The starting design was a 65-residue minibinder of two helices joined by a loop, and it had no reliably predicted position on its target, a Bacillota 2-dehydro-3-deoxyphosphogluconate aldolase/4-hydroxy-2-oxoglutarate aldolase. All structures and binding outcomes described here were computed, and none was measured.

Target sequence: MSKVKTISKVLELGIVPVVRAESADQAIEFCKGLIDGGINTLEVTFTIPNAIEVFQRIQKELPADTLLGAGTVLDPTTARLAIMNGAKFVVSPSFDKEVAKMCNIYNIPYMPGCVTPAEMLEAYKYGVDIIKLFPGSLTGPSYVKAIHGPYPHFQIMPTGGVSLDNLEEWFKAGVVAVGAGSNLVKGSREEITKKAKEYLAKIAEVRK

Starting binder sequence: SELARAKARKMERSAEFFSVLARLKRSGGEDKFRIGVETEEVAEELEDLSNDVQKARKRAERRAQ

Predicted structure:
Amino acid sequence: MSKVKTISKVLELGIVPVVRAESADQAIEFCKGLIDGGINTLEVTFTIPNAIEVFQRIQKELPADTLLGAGTVLDPTTARLAIMNGAKFVVSPSFDKEVAKMCNIYNIPYMPGCVTPAEMLEAYKYGVDIIKLFPGSLTGPSYVKAIHGPYPHFQIMPTGGVSLDNLEEWFKAGVVAVGAGSNLVKGSREEITKKAKEYLAKIAEVRK
Amino acid sequence: SELARAKARKMERSAEFFSVLARLKRSGGEDKFRIGVETEEVAEELEDLSNDVQKARKRAERRAQ
């Protein structure tokens, strides 16, 4: 139920913002800006100082329907820690089978960073549903079409270099969602809210 | 040109990203977290450079018309 619901929400919304921040306070302000703009599915990275404090504050201070994911999860111990602190999905910069196994034990979707079809195949052997194409700026949207030639069933979410200017190109290439970092999650709370609304409107337009 | 220089910087940092990613995959212990942070930093720089290429491309297009 919760794994299926989590995956469904990511696919329906079409976007997962990546929250990187210099402090817990800044991270919370970024999250509030995103939620005010209508994006309540959040990947919060372990690169943030006191990241566990951020996870705990999200659960306490933000709406109950906020879908928290953990980014930069590099090992199964960190995955377990994130899950214990409310993460409903786990993201890493590269596929790690031990992270996948930990997530599977707790029925948590794992969205590993992959570049090559070999990495993606390996991830799918461990029950991954969504592949994070990371960094997306390295490959561009045309690479997604190339992957879908032999593997039309791969569900791909590019992260890195996604912007309002290229959202249409990405979705036309066949991605199921996008990850958005500093092009979205940067600046004041109000600036982020405005950007979040623009991203959602553009996604709704290009997915018709 | 401005566009060519922007593309060259992005290409150089793309090569660095593959290098740091290879180091991450081989790493363990405390080194793994430090290299993980470095991976994210290089990825952020790539995102900025991708934006620079986009801006330079738009400026070149406007100058042509």

## Round 1: position 50

Mutating serine 50 to alanine was predicted to preserve the starting affinity. Removing this hydroxyl from the binder's second helix left its placement uncertain, and the starting design remained the running best.

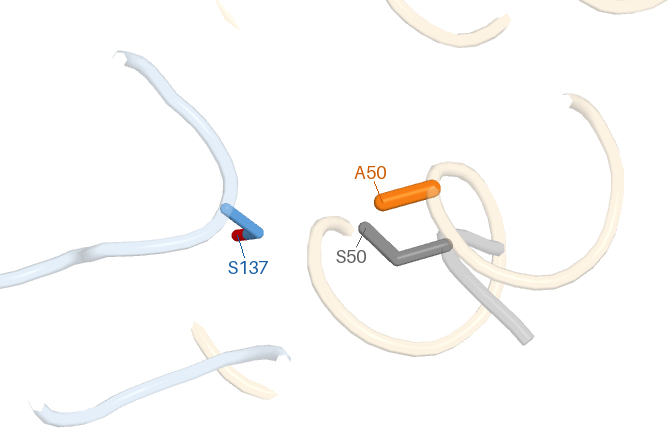
Serine 50 to alanine near target Ser137, with the old side chain gray, the new one orange and the target blue. The close-ups each come from a single predicted structure, whose polar contacts are dashed; the description keeps to bonds found in a majority of the models.

## Round 2: positions 40 and 47

With glutamate 40 to phenylalanine and glutamate 47 to leucine applied, predicted binding was reduced. Two acids on the second helix became hydrophobic, but without a dependable pose no contact explained the decline.

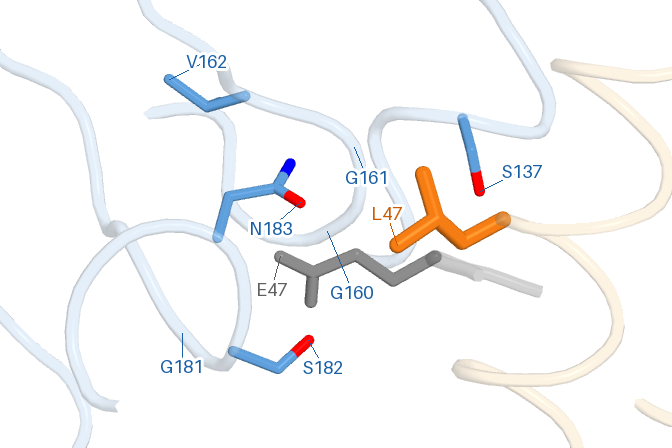
Glutamate 47 to leucine near target Ser137, Gly160, Gly161 and Asn183.

## Round 3: position 58

The lysine 58 to histidine variant seemed, in the model, to bind about as strongly as the running best. A shorter, mostly neutral side chain late in the second helix did not settle the binder and was not kept.

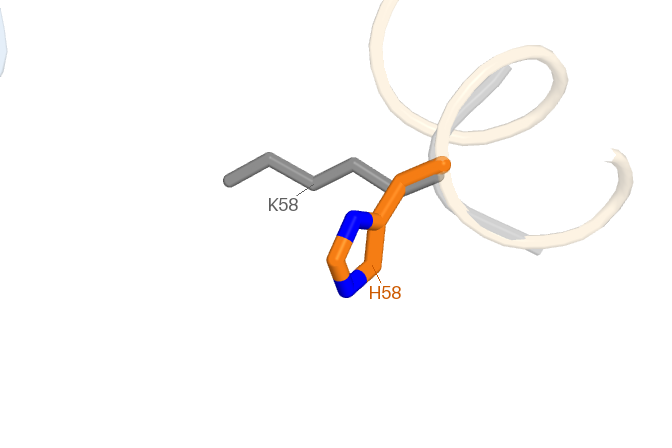
Lysine 58 to histidine, with the old binder laid onto the new pose and no target residue close enough to draw.

## Round 4: position 14

Introduced into the first helix, serine 14 to phenylalanine compromised predicted affinity. A small polar group became a bulky ring, but neither complex was defined well enough to show why that hurt.

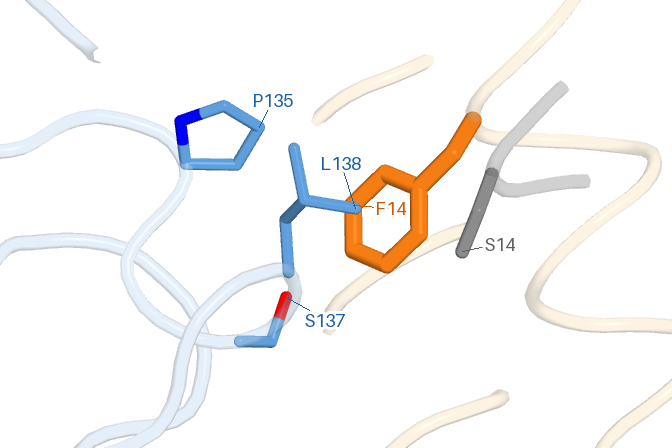
Serine 14 to phenylalanine near target Pro135, Ser137 and Leu138.

## Round 5: position 10

For lysine 10 to tyrosine, computed binding held steady. Trading a charge for an aromatic ring on the first helix left the pose unresolved, and lysine stayed.

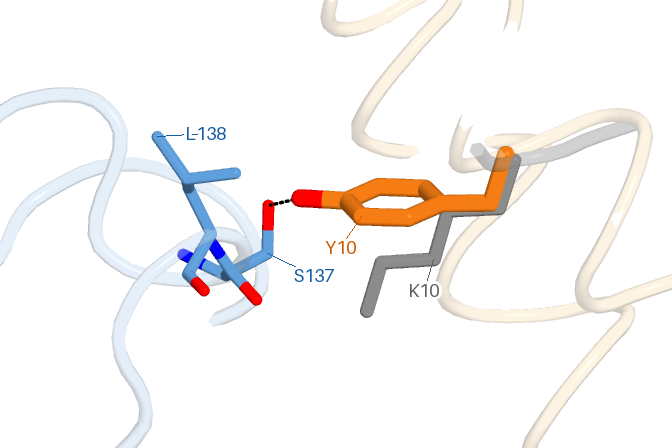
Lysine 10 to tyrosine near target Ser137 and Leu138.

## Round 6: positions 18 and 54

Phenylalanine 18 to leucine with glutamine 54 to arginine was predicted to reduce affinity relative to the running best. The first helix lost a ring and the second gained a charge, with no trustworthy contacts to distinguish their effects.

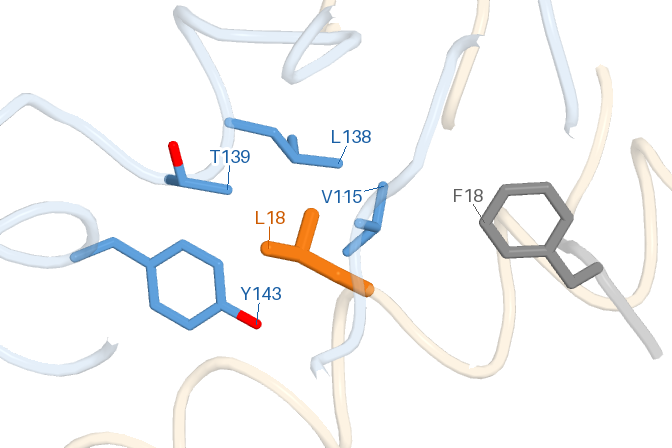
Phenylalanine 18 to leucine near target Val115 and Leu138, with the old binder laid onto the new pose.

## Round 7: position 21

With leucine 21 to histidine applied, predicted binding was enhanced, and this variant became the running best. The binder now took a well-defined position. Its His21, on the first helix, hydrogen-bonded to the backbone of target Pro93 and rested against target Ser94. Leucine's side chain cannot form such a bond, so the polar ring may have helped locate the helix on this target loop.

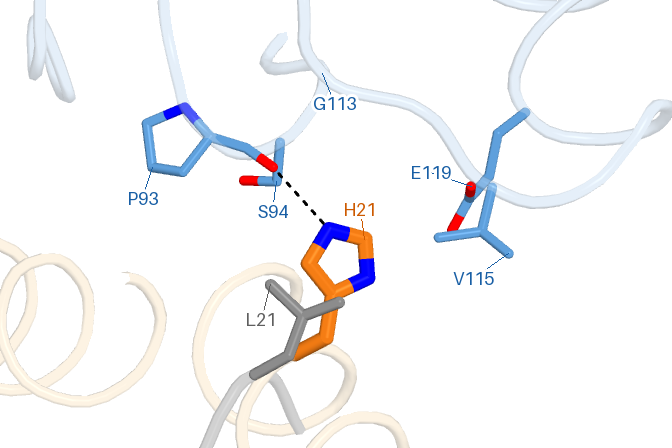
Leucine 21 to histidine near target Pro93, Ser94, Val115 and Glu119.

## Round 8: positions 24, 33, 40 and 47

The variant combining leucine 24 to isoleucine, phenylalanine 33 to alanine, glutamate 40 to aspartate and glutamate 47 to lysine was modelled as binding far less strongly than the running best. It no longer had a reliable pose.

Beforehand, binder Leu24 lay against target Leu74, Pro93 and Ser94, and binder Phe33 against target Phe46 and Leu74. Binder Glu40 formed a salt bridge with target Arg20 and a hydrogen bond to Thr72, while binder Glu47 touched target Gly161 and hydrogen-bonded to Asn183. Altered branching, a missing ring, a shorter acid or a reversed charge could each have contributed.

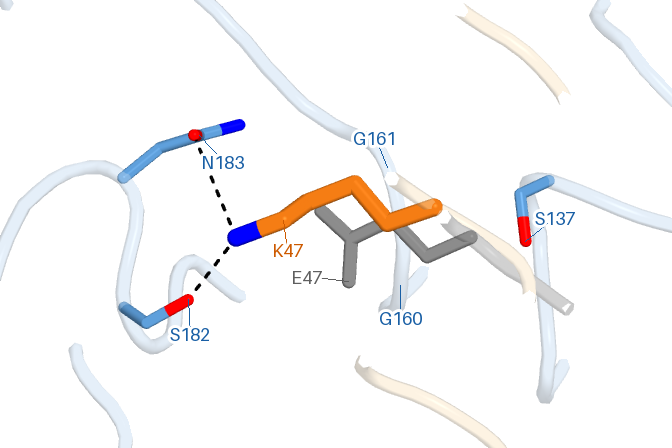
Glutamate 47 to lysine near target Ser137, Gly161 and Asn183.

## Round 9: positions 24 and 32

Introduced together, leucine 24 to isoleucine and lysine 32 to glutamine severely compromised predicted affinity. Both original residues had touched target Leu74, and binder Lys32 had formed a salt bridge with target Asp96. The variant could not be placed with confidence. Glutamine lacks the charge for that bridge and isoleucine branches closer to the backbone, so either might have loosened this patch.

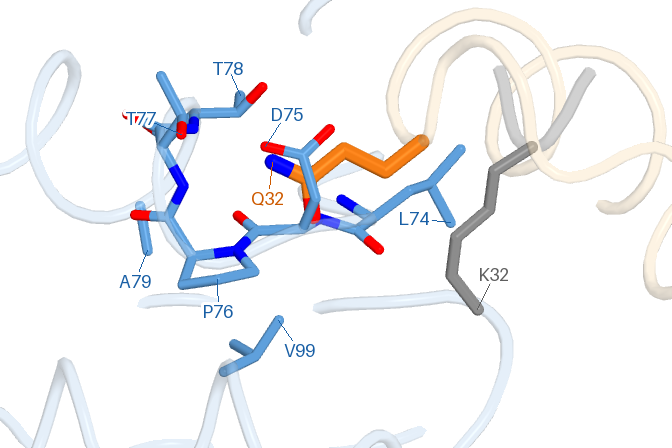
Lysine 32 to glutamine near target Leu74 and Asp75, with the variant laid onto the earlier pose.

## Round 10: positions 50 and 54

For serine 50 to tyrosine with glutamine 54 to arginine, computed binding improved, and both were carried forward. Binder Ser50 had only grazed target Ser137, and binder Gln54 had no consistent partner. The new tyrosine lay against target Ser137 and Gly161, while the arginine formed salt bridges with target Asp165 and Glu169. Binder Lys10 also gained a hydrogen bond to the backbone of target Leu138, and binder Glu47 reached target Gly160.

A broad ring plausibly suited the small loop residues, and a long cation the acidic pair, although neither mutation was tested alone.

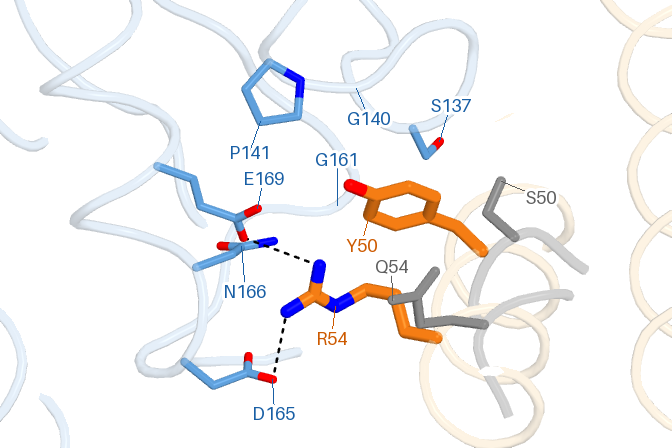
Serine 50 to tyrosine and glutamine 54 to arginine near target Ser137, Gly161, Asp165 and Glu169.

## Round 11: positions 18 and 47

Phenylalanine 18 to leucine with glutamate 47 to aspartate was predicted to reduce affinity sharply against the running best. Binder Phe18 had covered target Val115 and Leu138, and binder Glu47 had hydrogen-bonded to target Asn183 and the Gly161 backbone. With both side chains smaller, the pose became uncertain, and the loss could not be assigned to either alone.

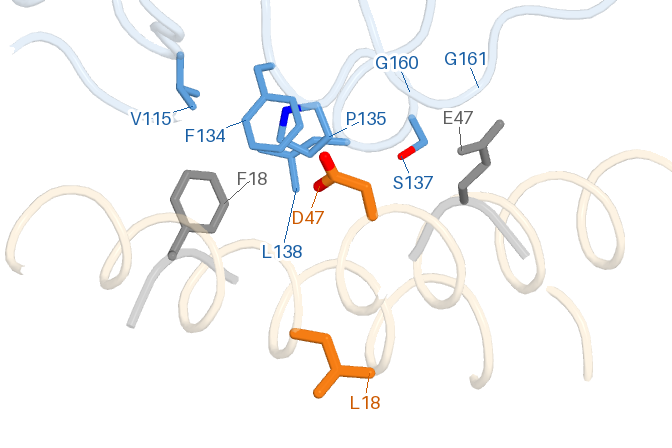
Glutamate 47 to aspartate and phenylalanine 18 to leucine, laid onto the earlier pose near target Val115, Leu138 and Gly161.

## Round 12: positions 14 and 21

With serine 14 to valine and histidine 21 to asparagine applied, predicted binding was greatly reduced. Valine made fuller contact with target Leu138 than serine had, but asparagine lost the bond to target Pro93 and only brushed Ser94 and Glu119. Binder Phe17 and Leu24 also parted from target Phe134 and Pro93, respectively, and binder Glu47 lost its bond to target Gly161. These scattered losses suggested a shift in the binder's seating.

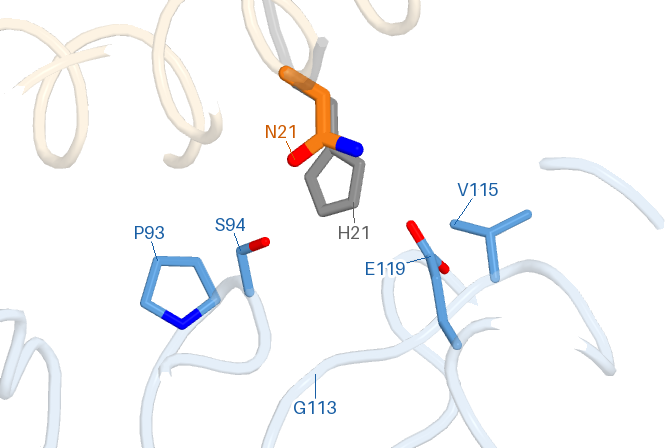
Histidine 21 to asparagine near target Pro93, Ser94 and Glu119.

## Round 13: position 47

Introduced alone, glutamate 47 to leucine gave a much lower predicted affinity. The glutamate had lain along target Gly160 and Gly161, hydrogen-bonding to the latter's backbone and to Asn183. Leucine's side chain can accept neither bond, and no dependable pose remained, suggesting that this site needed a polar partner.

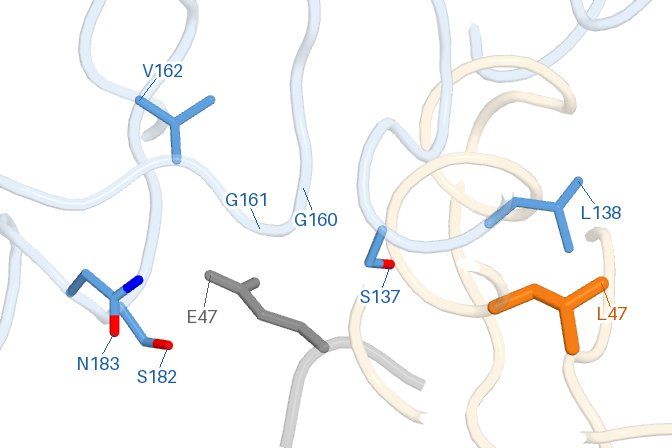
Glutamate 47 to leucine, laid onto the earlier pose near target Gly160, Gly161 and Asn183.

## Round 14: positions 18, 44, 51 and 58

For phenylalanine 18 to leucine, glutamate 44 to proline, asparagine 51 to aspartate and lysine 58 to arginine together, computed binding deteriorated severely. Binder Glu44 and Lys58 had formed salt bridges with target Arg20 and Asp165, respectively, while binder Asn51 had scarcely met target Asn183. The variant had no clear placement. Proline removed a charge and probably strained the helix, though losing the binder's Phe18 ring from target Val115 and Leu138 was another possible cause.

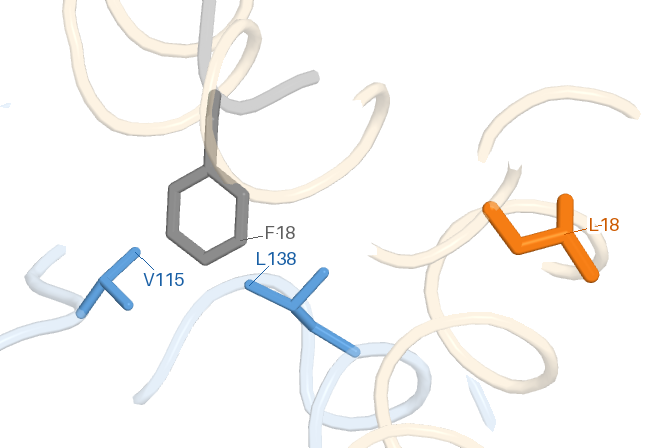
Phenylalanine 18 to leucine, laid onto the earlier pose near target Val115 and Leu138.

## Round 15: positions 13, 21, 27 and 47

Together, arginine 13 to lysine, histidine 21 to leucine, serine 27 to alanine and glutamate 47 to aspartate were predicted to enhance affinity, and all four entered the running best. Binder positions 13 and 27 made no lasting target contact before or after. Binder Asp47 kept the contacts with target Gly160 and Gly161, including the backbone bond, and hydrogen-bonded to target Ser137 in place of Asn183.

The binder's restored Leu21 gave up the bond to target Pro93 and only skimmed Ser94, Val115 and Glu119, while binder Leu24 lost target Pro93 and Ser94. Histidine thus appeared dispensable here, perhaps because the second helix was now better anchored. The shorter acid may have helped, but its effect was not isolated. Its acceptance here pointed to the loss of binder Phe18 as the likelier problem in round 11.

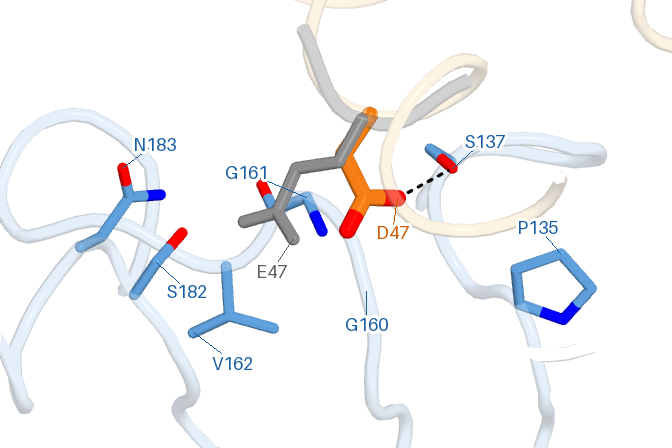
Glutamate 47 to aspartate near target Ser137, Gly160, Gly161 and Asn183.

## Round 16: positions 17, 46, 47 and 54

With phenylalanine 17 to glutamate, leucine 46 to glutamate, aspartate 47 to asparagine and arginine 54 to lysine applied, predicted binding fell steeply. Binder Phe17 had rested on target Phe134 and Pro135, and binder Leu46 on target Ser137 and Leu138. Placing acids on this largely nonpolar surface could explain why the pose became unreliable. However, the binder also lost its charge at 47 and shortened the cation facing target Asp165 and Glu169.

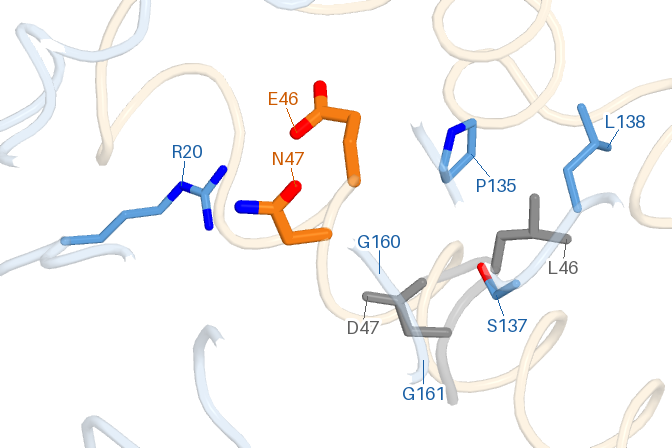
Leucine 46 to glutamate and aspartate 47 to asparagine, laid onto the earlier pose near target Ser137, Leu138 and Gly161.

## Round 17: positions 14 and 46

The variant with serine 14 to tyrosine and leucine 46 to methionine was expected to bind far less strongly than the running best. Tyrosine pressed against target Leu138, which serine had hardly reached, and hydrogen-bonded to the Ser137 backbone. Methionine met target Pro135 instead of Ser137 and Leu138, and binder Asn51 gained a bond to target Asn183.

Against these gains, binder Lys10 lost its bonds to the backbone of target Ser137 and Leu138, and binder Phe18 left target Val115. The new side chains may have displaced more useful contacts than they made.

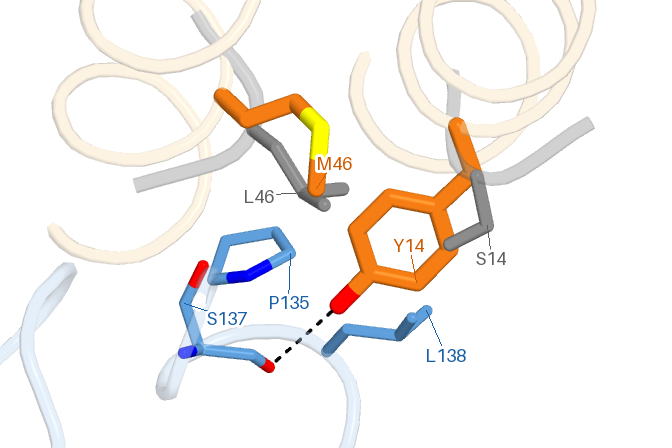
Leucine 46 to methionine and serine 14 to tyrosine near target Pro135, Ser137 and Leu138.

## Round 18: positions 24, 43, 47 and 54

Introduced together, leucine 24 to valine, alanine 43 to glutamine, aspartate 47 to asparagine and arginine 54 to valine badly compromised predicted affinity. The binder's position was again unresolved. Its Ala43 had fitted against target Phe134 and Pro135, where glutamine may have been too large. The other mutations shortened the side chain touching target Leu74, neutralized the acid beside target Gly161 and removed the cation bridging target Asp165 and Glu169.

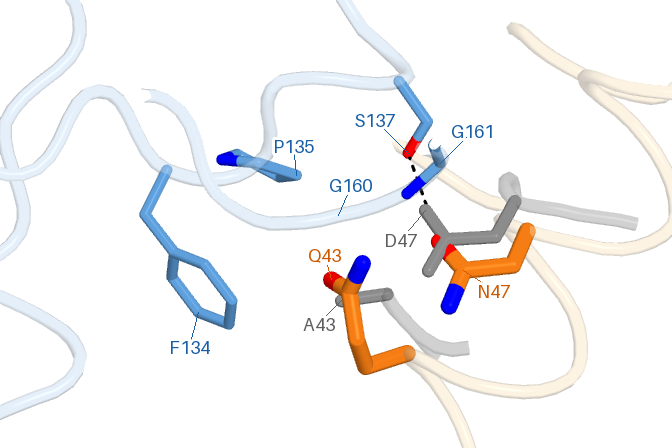
Aspartate 47 to asparagine and alanine 43 to glutamine near target Phe134, Pro135, Ser137 and Gly161.

## The final design and what the target favors

The round 15 design was the best overall, with a confidently modelled interface and far better predicted binding than the start. It differed from the start at Lys13, Ala27, Asp47, Tyr50 and Arg54.

Final binder sequence: SELARAKARKMEKSAEFFSVLARLKRAGGEDKFRIGVETEEVAEELDDLYNDVRKARKRAERRAQ

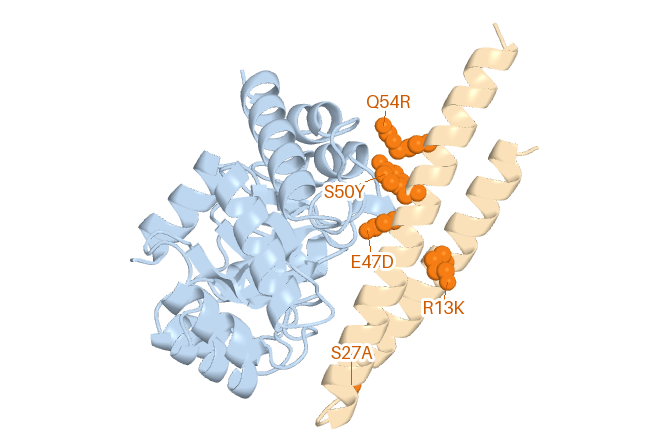
The final complex, with the target pale blue, the binder pale orange and side chains that differ from the start as orange spheres.

The predictions favored a nonpolar face laid across the target's loops. Binder Phe17 and the small Ala43 met target Phe134 and Pro135, binder Phe18 and Leu46 shared target Leu138, and binder Leu24 and Phe33 covered target Leu74 and Phe46, respectively. Beside target Ser137 and Gly161, the favored designs carried an acid at 47 and a tyrosine at 50.

Complementary charges completed the interface: binder Glu40 and Glu44 for target Arg20, binder Lys25 for target Glu119, binder Lys32 for target Asp96, and binder Arg54 and Lys58 for the target's acidic patch at Asp165 and Glu169. Binder Lys10 added hydrogen bonds to the target backbone.

The clearest substitution to avoid was leucine at binder position 47. The predictions also disfavored every variant with a larger residue at 14, leucine at 18 or a beta-branched residue at 24, although most of that evidence came from combined mutations.